The site on the fibronectin type-III domain of human Target of Nesh-SH3 poses a mixed chemical problem. Its strands and loops place aromatic and aliphatic side chains among charged groups and exposed backbone, so a binder must cover nonpolar surface while compensating the polar groups it takes out of water. The binder examined here is an 82-residue miniprotein. All structures and effects on binding are computed, not measured.

Target sequence: KPLQLVVGTLTPSSVFLSWGFLINPHHDWTLPSHCPNDRFYTIRYREKDKEKKWIFQICPATETIVENLKPNTVYEFGVKDNVEGGIWSKIFNHKTVVG

Starting binder sequence: SRRLERRDLRLLRRLVRIQRRLRREFGARVVVLMIEQPSGRFEPVVTVRRDTGAGEGQVQALLAEMRVLARQIAEVMYRLSQ

Folding the sequences together gives this model.
């Protein structure tokens, strides 16, 4: 029921996110995402251990890029299906690369 | 109410349709963020990245509509957070 989230490095200030119920890491996740009608998601993220509030991003697909991050910095990421009873995924920690 | 209502879903669907249209028809990649303020209310931020400048007037009109919808959705998020 919780979504699985994959976080990948793009640049020192950005990351790629992809999610679903069953993600095959050997499958080509760069293919256009397939989303049922009216299905969309909310991403949340924040800098870890800084007592910051969550930033939320509304996503009409099963993938997105998160930009304007600090380099060399650990961020927390989560995703939720925007349906009644949808729950947040586990928090995934990811450190941006050194700029 | 602590539930999404049909009218809330209509707002979200309209926003998503505009977002998809901007990407498909104008190559405009739009990100809608909701930033929680100390008051507990949400500040929407609509950002755009484009490959070209074609159709700028139409793009700006659609972005203006998105900003109105985003503020309405931010109020829904506040209501649900109560």
């Amino acid at each position: 029921k919780p979504l699985q989230l994959v976080v990948g490095t793009l640049t020192p200030s950005s990351v790629f996110l992809s999610w679903g119920f069953l993600i095959n890491p050997h499958h080509d996740w760069t293919l256009p995402s397939h989303c049922p009608n009216d299905r969309f998601y909310t991403i949340r993220y924040r800098e870890k251990d800084k007592e910051k509030k969550w930033i939320f991003q509304i996503c009409p697909a099963t993938e997105t890029i998160v930009e304007n991050l600090k380099p060399n910095t650990v961020y927390e990421f989560g995703v939720k299906d925007n349906v009644e009873g949808g729950i947040w995924s586990k928090i995934f920690n990811h450190k941006t690369v050194v700029g | 109410s602590r539930r999404l209502e049909r009218r809330d879903l209509r707002l979200l669907r309209r926003l998503v349709r505009i977002q998809r249209r901007l990407r498909r028809e104008f190559g405009a990649r739009v990100v809608v963020l909701m930033i929680e303020q100390p008051s507990g209310r949400f500040e929407p931020v609509v950002t755009v990245r484009r490959d070209t400048g074609a159709g700028e007037g139409q793009v700006q009109a659609l972005l203006a509509e998105m900003r109105v919808l985003a503020r309405q959705i931010a109020e829904v998020m506040y209501r649900l957070s109560q």

In the starting complex, the binder's first strand pairs with a target strand through backbone hydrogen bonds from Val32 to target Ile58 and from Met34 to target Phe56. The binder's first helix lies across the target loops bearing Asp38, Phe40 and Pro60. Binder Phe42 and Met77 rest against target Phe56, and binder Arg49 forms a salt bridge with target Glu67. Each mutant is made from, and compared with, the best design so far, called the parent sequence.

Glu65Arg has no appreciable predicted effect on binding to the target. Position 65 lies in the binder's second helix, where neither glutamate nor arginine holds a lasting contact with the target. The charge reversal is probably too remote to matter, and the parent sequence is kept.

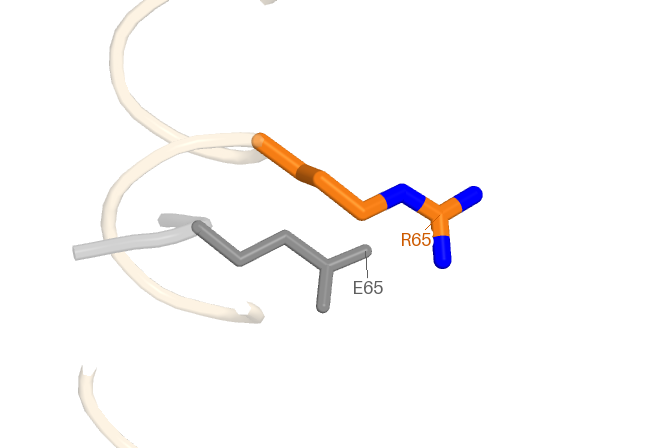
Glu65Arg is shown with the old side chain in gray and the new one in orange; target residues, blue in the close-ups, are too distant to appear here. In every panel, a dashed line is a polar contact in that particular model; some don't hold up in repeat predictions, and the text doesn't count them.

With Gln19Gly, the binder's predicted affinity for the target falls. Gln19, in the first helix, rests against target Pro60, whereas the glycine mutant cannot be placed reliably on the target. Glycine removes the side chain and tends to loosen helices, and either effect could account for the decline. The replacement is not retained.

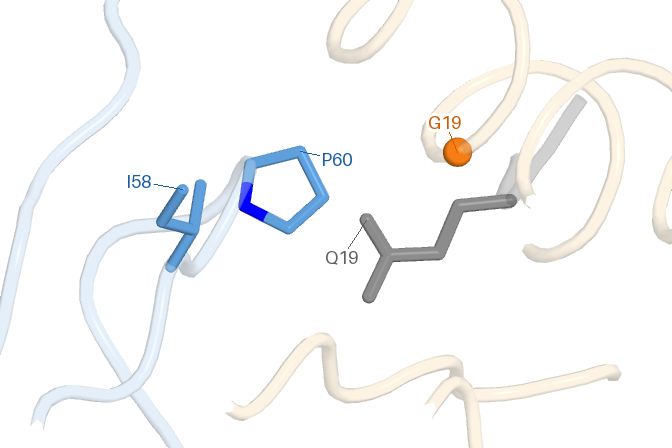
Gln19Gly is shown with target Ile58 and Pro60.

When Val16Gln is modeled, the complex with the target is destabilized. Val16 projects from the first helix onto target Phe40 and Pro60, a nonpolar patch well matched to a small hydrocarbon side chain. The mutant's binding geometry is uncertain, so its contacts cannot be assigned, but the cost of burying a polar amide in this patch is a plausible cause. Valine stays.

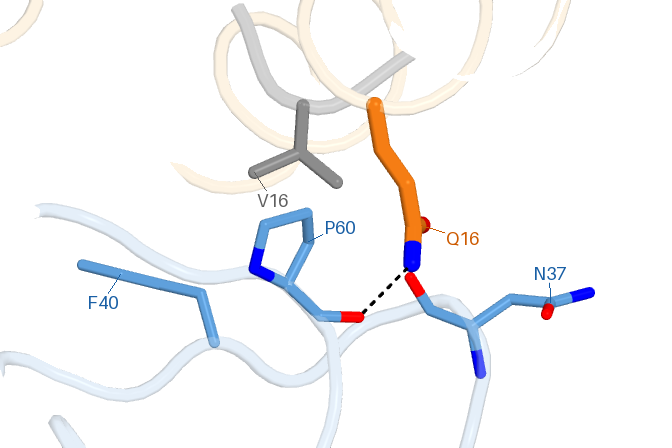
Val16Gln is shown with target Asn37, Phe40 and Pro60.

Leu33Glu is evaluated for its effect on binding, and the prediction is strongly favorable. Leu33, in the binder's first strand, lies against target Ile55 and Gln57. Glutamate preserves those contacts and adds hydrogen bonds to target Tyr45 and Gln57. Its methylene groups appear to stand in for leucine, while its carboxylate can accept hydrogen bonds from a phenol and an amide, which leucine cannot do. Glu33 enters the parent sequence.

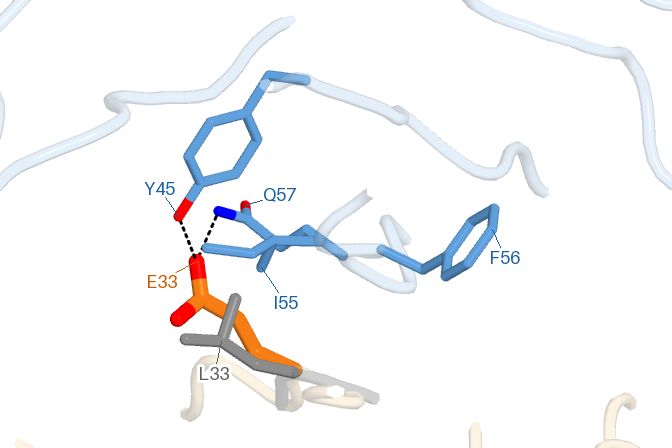
Leu33Glu is shown with target Tyr45, Ile55, Phe56 and Gln57.

For Met34Phe, the model expects binding to rise. This first-strand position keeps its backbone hydrogen bond with target Phe56, and the new ring meets target Ile58. Further along the strand, binder Ile35 gains contact with target Ile55, and binder Glu36 forms a backbone hydrogen bond with target Trp54. Phenylalanine is less flexible than methionine and well suited to strands, so it may both cover more nonpolar surface and steady a longer pairing. Phe34 is carried forward alongside Glu33.

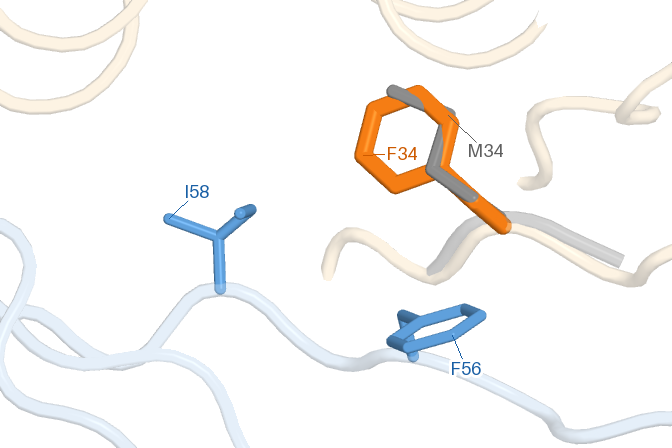
Met34Phe is shown with target Phe56 and Ile58.

Val32Tyr is predicted to be strongly unfavorable for binding. Either residue at this first-strand position makes the backbone hydrogen bond with target Ile58. In the mutant, binder Glu33 gains packing against target Tyr45, while binder Glu36 loses its backbone bond with target Trp54. These shifts do not clearly explain so large a decline, although a bulky ring may fit the paired strands less well than compact, beta-branched valine. The parent sequence is unchanged.

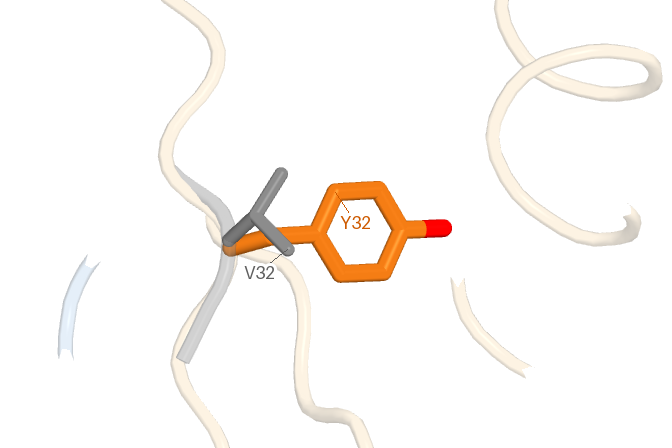
Val32Tyr is shown, with no target residue near enough to be drawn.

With Gln19Ile, the binder's computed affinity holds steady. Isoleucine lies against target Pro60 just as glutamine does, which suggests that the amide is dispensable. Taken with the glycine result, this points to a need for some side-chain bulk at this point in the first helix, whether polar or not. Gln19 is kept.

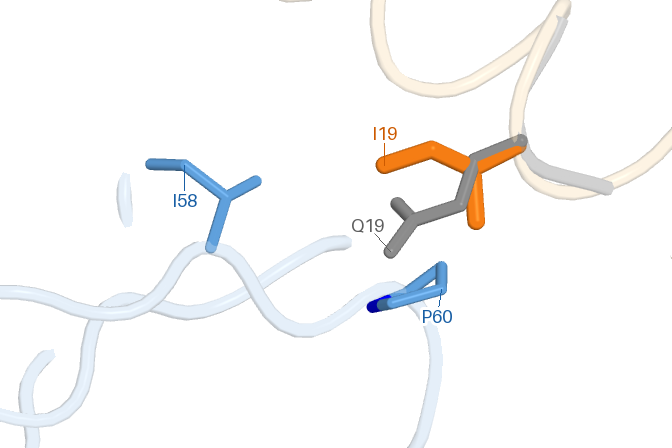
Gln19Ile is shown with target Ile58 and Pro60.

When Ser1Pro is modeled, the stability of the complex is essentially unaffected. Neither residue at the binder's amino terminus engages the target persistently. The backbone bond between binder Glu36 and target Trp54 disappears here without evident cost, so its loss alone is unlikely to explain the Val32Tyr result. Proline is not adopted.

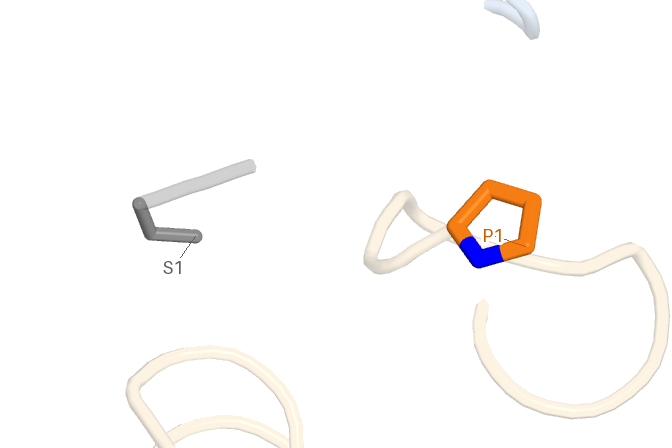
Ser1Pro is shown with the old binder superposed on the new pose and no target residue within drawing range.

Ser1Met is assessed for its effect on binding, and the computed call is favorable. Like serine and proline, methionine makes no stable contact with the target from this terminal position. The contact gained lies elsewhere, where binder Val32 now nestles against target Ile58. A small adjustment of the pose may be responsible, but the contacts do not show how methionine would cause it. Met1 joins Glu33 and Phe34 in the parent sequence.

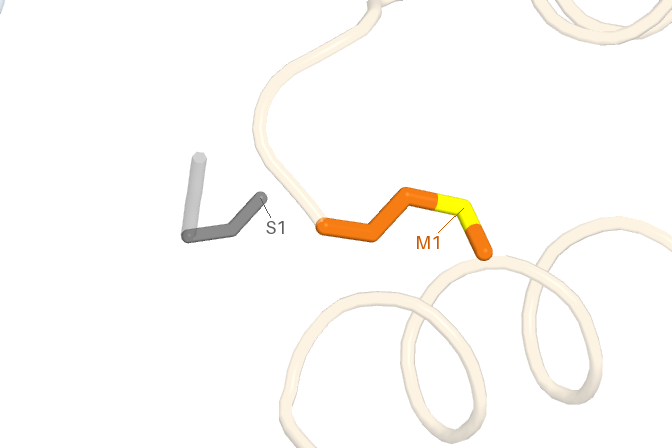
Ser1Met is shown with the old binder superposed on the new pose and no target residue within drawing range.

For Pro38Asp, the model expects binding to hold. Pro38, in a binder loop, only grazes target Lys53, whereas aspartate forms a salt bridge with it. Binder Met1 also gains contact with target Phe56, and binder Glu33 loses its contact with that ring. An ion pair on a loop may yield little because both charges are already well solvated by water, or the gains and the loss may cancel. Pro38 is retained.

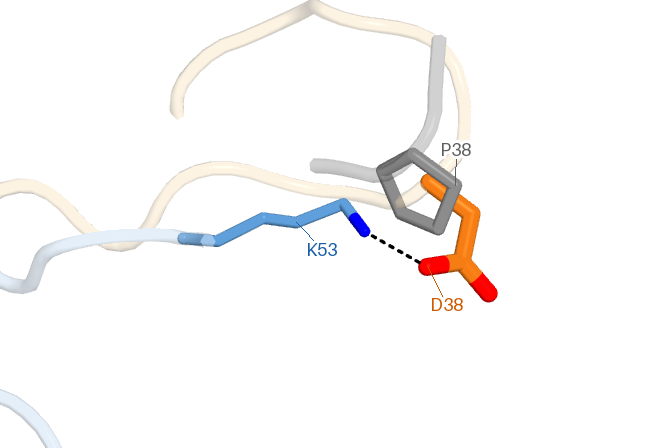
Pro38Asp is shown with target Lys53.

Glu65Arg, now made in the parent sequence carrying Met1, Glu33 and Phe34, again has no appreciable predicted effect. This second-helix position still lacks a persistent partner on the target with either charge. The intervening replacements have apparently not drawn it into the interface, and Glu65 stays.

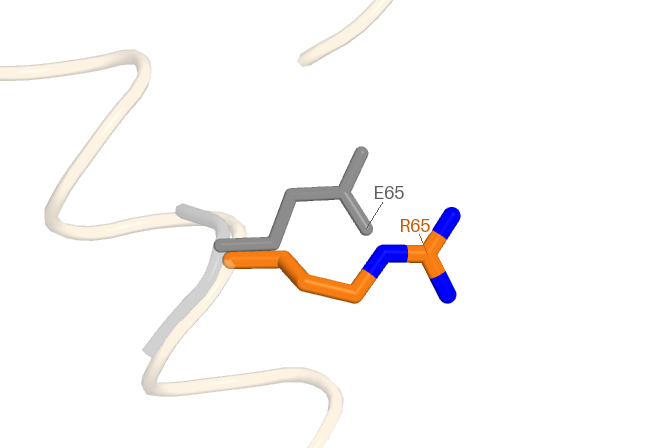
Glu65Arg is shown, with no target residue close enough to appear.

With Gln19Tyr, the binder's predicted affinity falls sharply. Tyrosine still touches target Pro60, but other residues of the first helix lose their hold. Binder Arg13 leaves target Phe40, and binder Arg20 gives up both its hydrogen bond to the backbone of target Arg39 and its packing against Pro60. Added contact between binder Arg49 and target Glu67 does not make up the difference. The ring probably keeps the helix from seating properly, which, with the glycine and isoleucine results, implies a preference for intermediate size. The replacement is discarded.

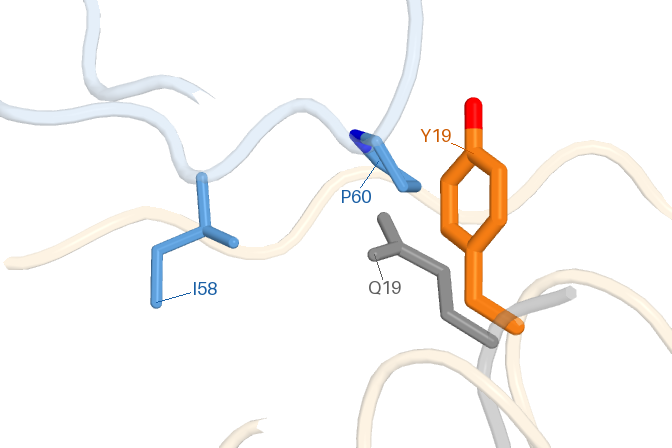
Gln19Tyr is shown with target Ile58 and Pro60.

When the reversion Glu33Leu is modeled, the complex is greatly destabilized. Leucine maintains the first strand's contacts with target Ile55 and Gln57, but the hydrogen bonds to target Tyr45 and Gln57 are gone, as is the contact with target Phe56. The large effect in both directions, in different sequence backgrounds, supports the inference that the carboxylate's polar interactions are central to this interface. Glu33 remains.

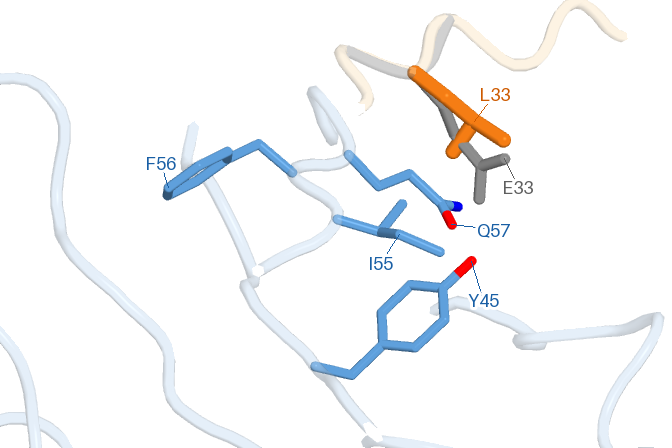
Glu33Leu is shown with target Tyr45, Ile55, Phe56 and Gln57.

Asp51Glu is evaluated for its effect on binding, and the prediction is neutral. The replacement lengthens an acidic side chain in a binder loop by one methylene group. Neither form makes a sustained contact with the target, so the extra reach presumably has nothing to act on. The parent sequence keeps Asp51.

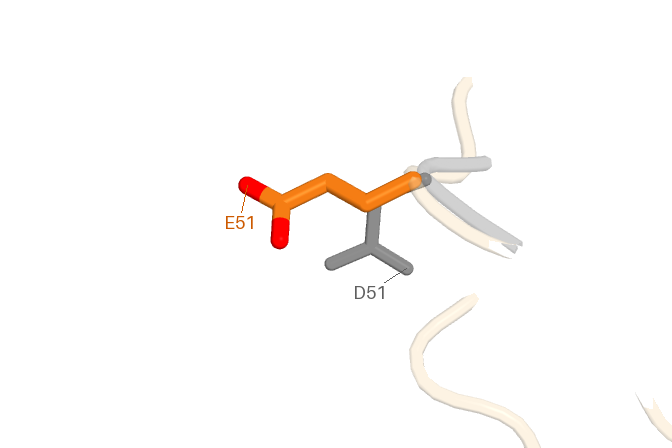
Asp51Glu is shown, with no target residue near enough to be drawn.

For Arg29His, the model expects binding to stay level. Position 29 belongs to the binder's first strand, but neither arginine nor histidine engages the target consistently. Binder Met1 picks up a contact with target Thr42 without discernible benefit. A full positive charge seems unnecessary here, and the replacement is not carried forward.

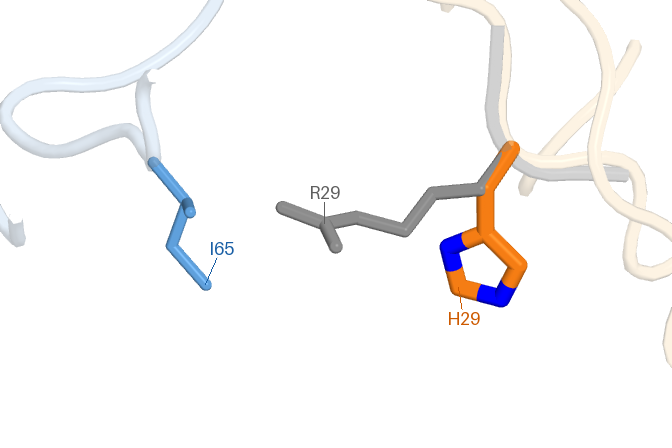
Arg29His is shown with target Ile65.

Arg17Lys makes essentially no difference to predicted binding. Arg17, in the first helix, brushes target Asp38, while lysine keeps the positive charge but has no regular contact with the target. The original interaction is probably too marginal for its loss to register. Arg17 is kept.

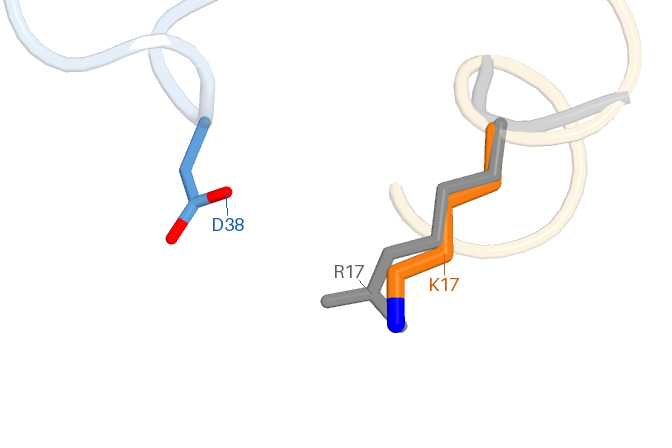
Arg17Lys is shown with target Asp38.

With the reversion Phe34Met, the binder's computed affinity falls. Methionine preserves the backbone hydrogen bond with target Phe56 but loses the side-chain contact with target Ile58, and binder Glu36 no longer pairs with target Trp54. This mirrors the forward replacement. Because Ser1Pro loses the Trp54 bond without penalty, the ring's contact with Ile58 is the likelier source of the advantage. Phe34 is retained.

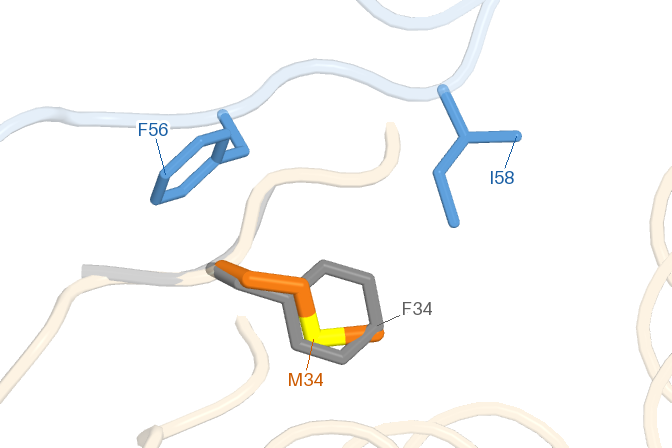
Phe34Met is shown with target Phe56 and Ile58.

The best design overall combines Ser1Met, Leu33Glu and Met34Phe. It is predicted to bind far better than the starting binder, and its interface is modeled with confidence.

Final binder sequence: MRRLERRDLRLLRRLVRIQRRLRREFGARVVVEFIEQPSGRFEPVVTVRRDTGAGEGQVQALLAEMRVLARQIAEVMYRLSQ

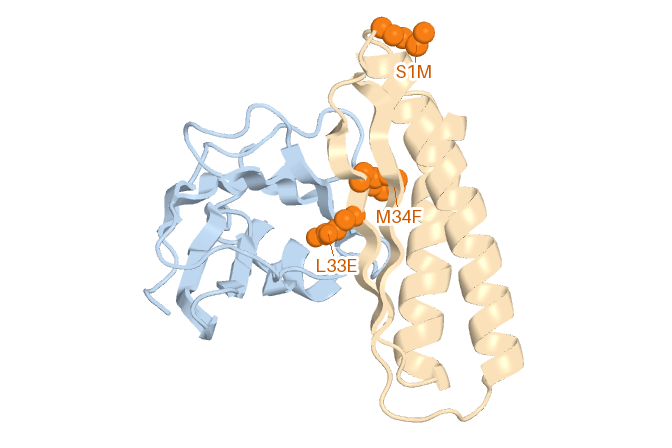
The whole final complex is shown with the target in pale blue, the binder in pale orange and the side chains that differ from the start as orange spheres.

For this target, the predictions favor a binder strand whose backbone at positions 32, 34 and 36 pairs with target Ile58, Phe56 and Trp54, respectively. The clearest side-chain preference is for glutamate at binder position 33, where it can hydrogen bond to target Tyr45 and Gln57 while lying against the target strand. Position 34 favors phenylalanine over methionine, and position 32 favors compact valine over tyrosine, with both preferred side chains meeting target Ile58. Methionine is also favored at position 1, for reasons the contacts leave open. Binder Phe42 and Met77 cover target Phe56, and binder Glu36 and Arg49 form salt bridges with target Lys53 and Glu67, although no mutant tests these residues.

Against the target loops, the predictions favor a helix with a small nonpolar residue at position 16, facing target Phe40 and Pro60, and a medium-sized residue such as glutamine or isoleucine at position 19. In the modeled complex, binder Leu12 and Arg13 add cover for Phe40, and binder Arg20 hydrogen bonds to the target's loop backbone. The choices to avoid are glutamine at binder position 16, glycine or tyrosine at 19, tyrosine at 32 and loss of the carboxylate at 33. Little is expected from the replacements tried at positions 17, 29, 38, 51 and 65, even where one adds a salt bridge.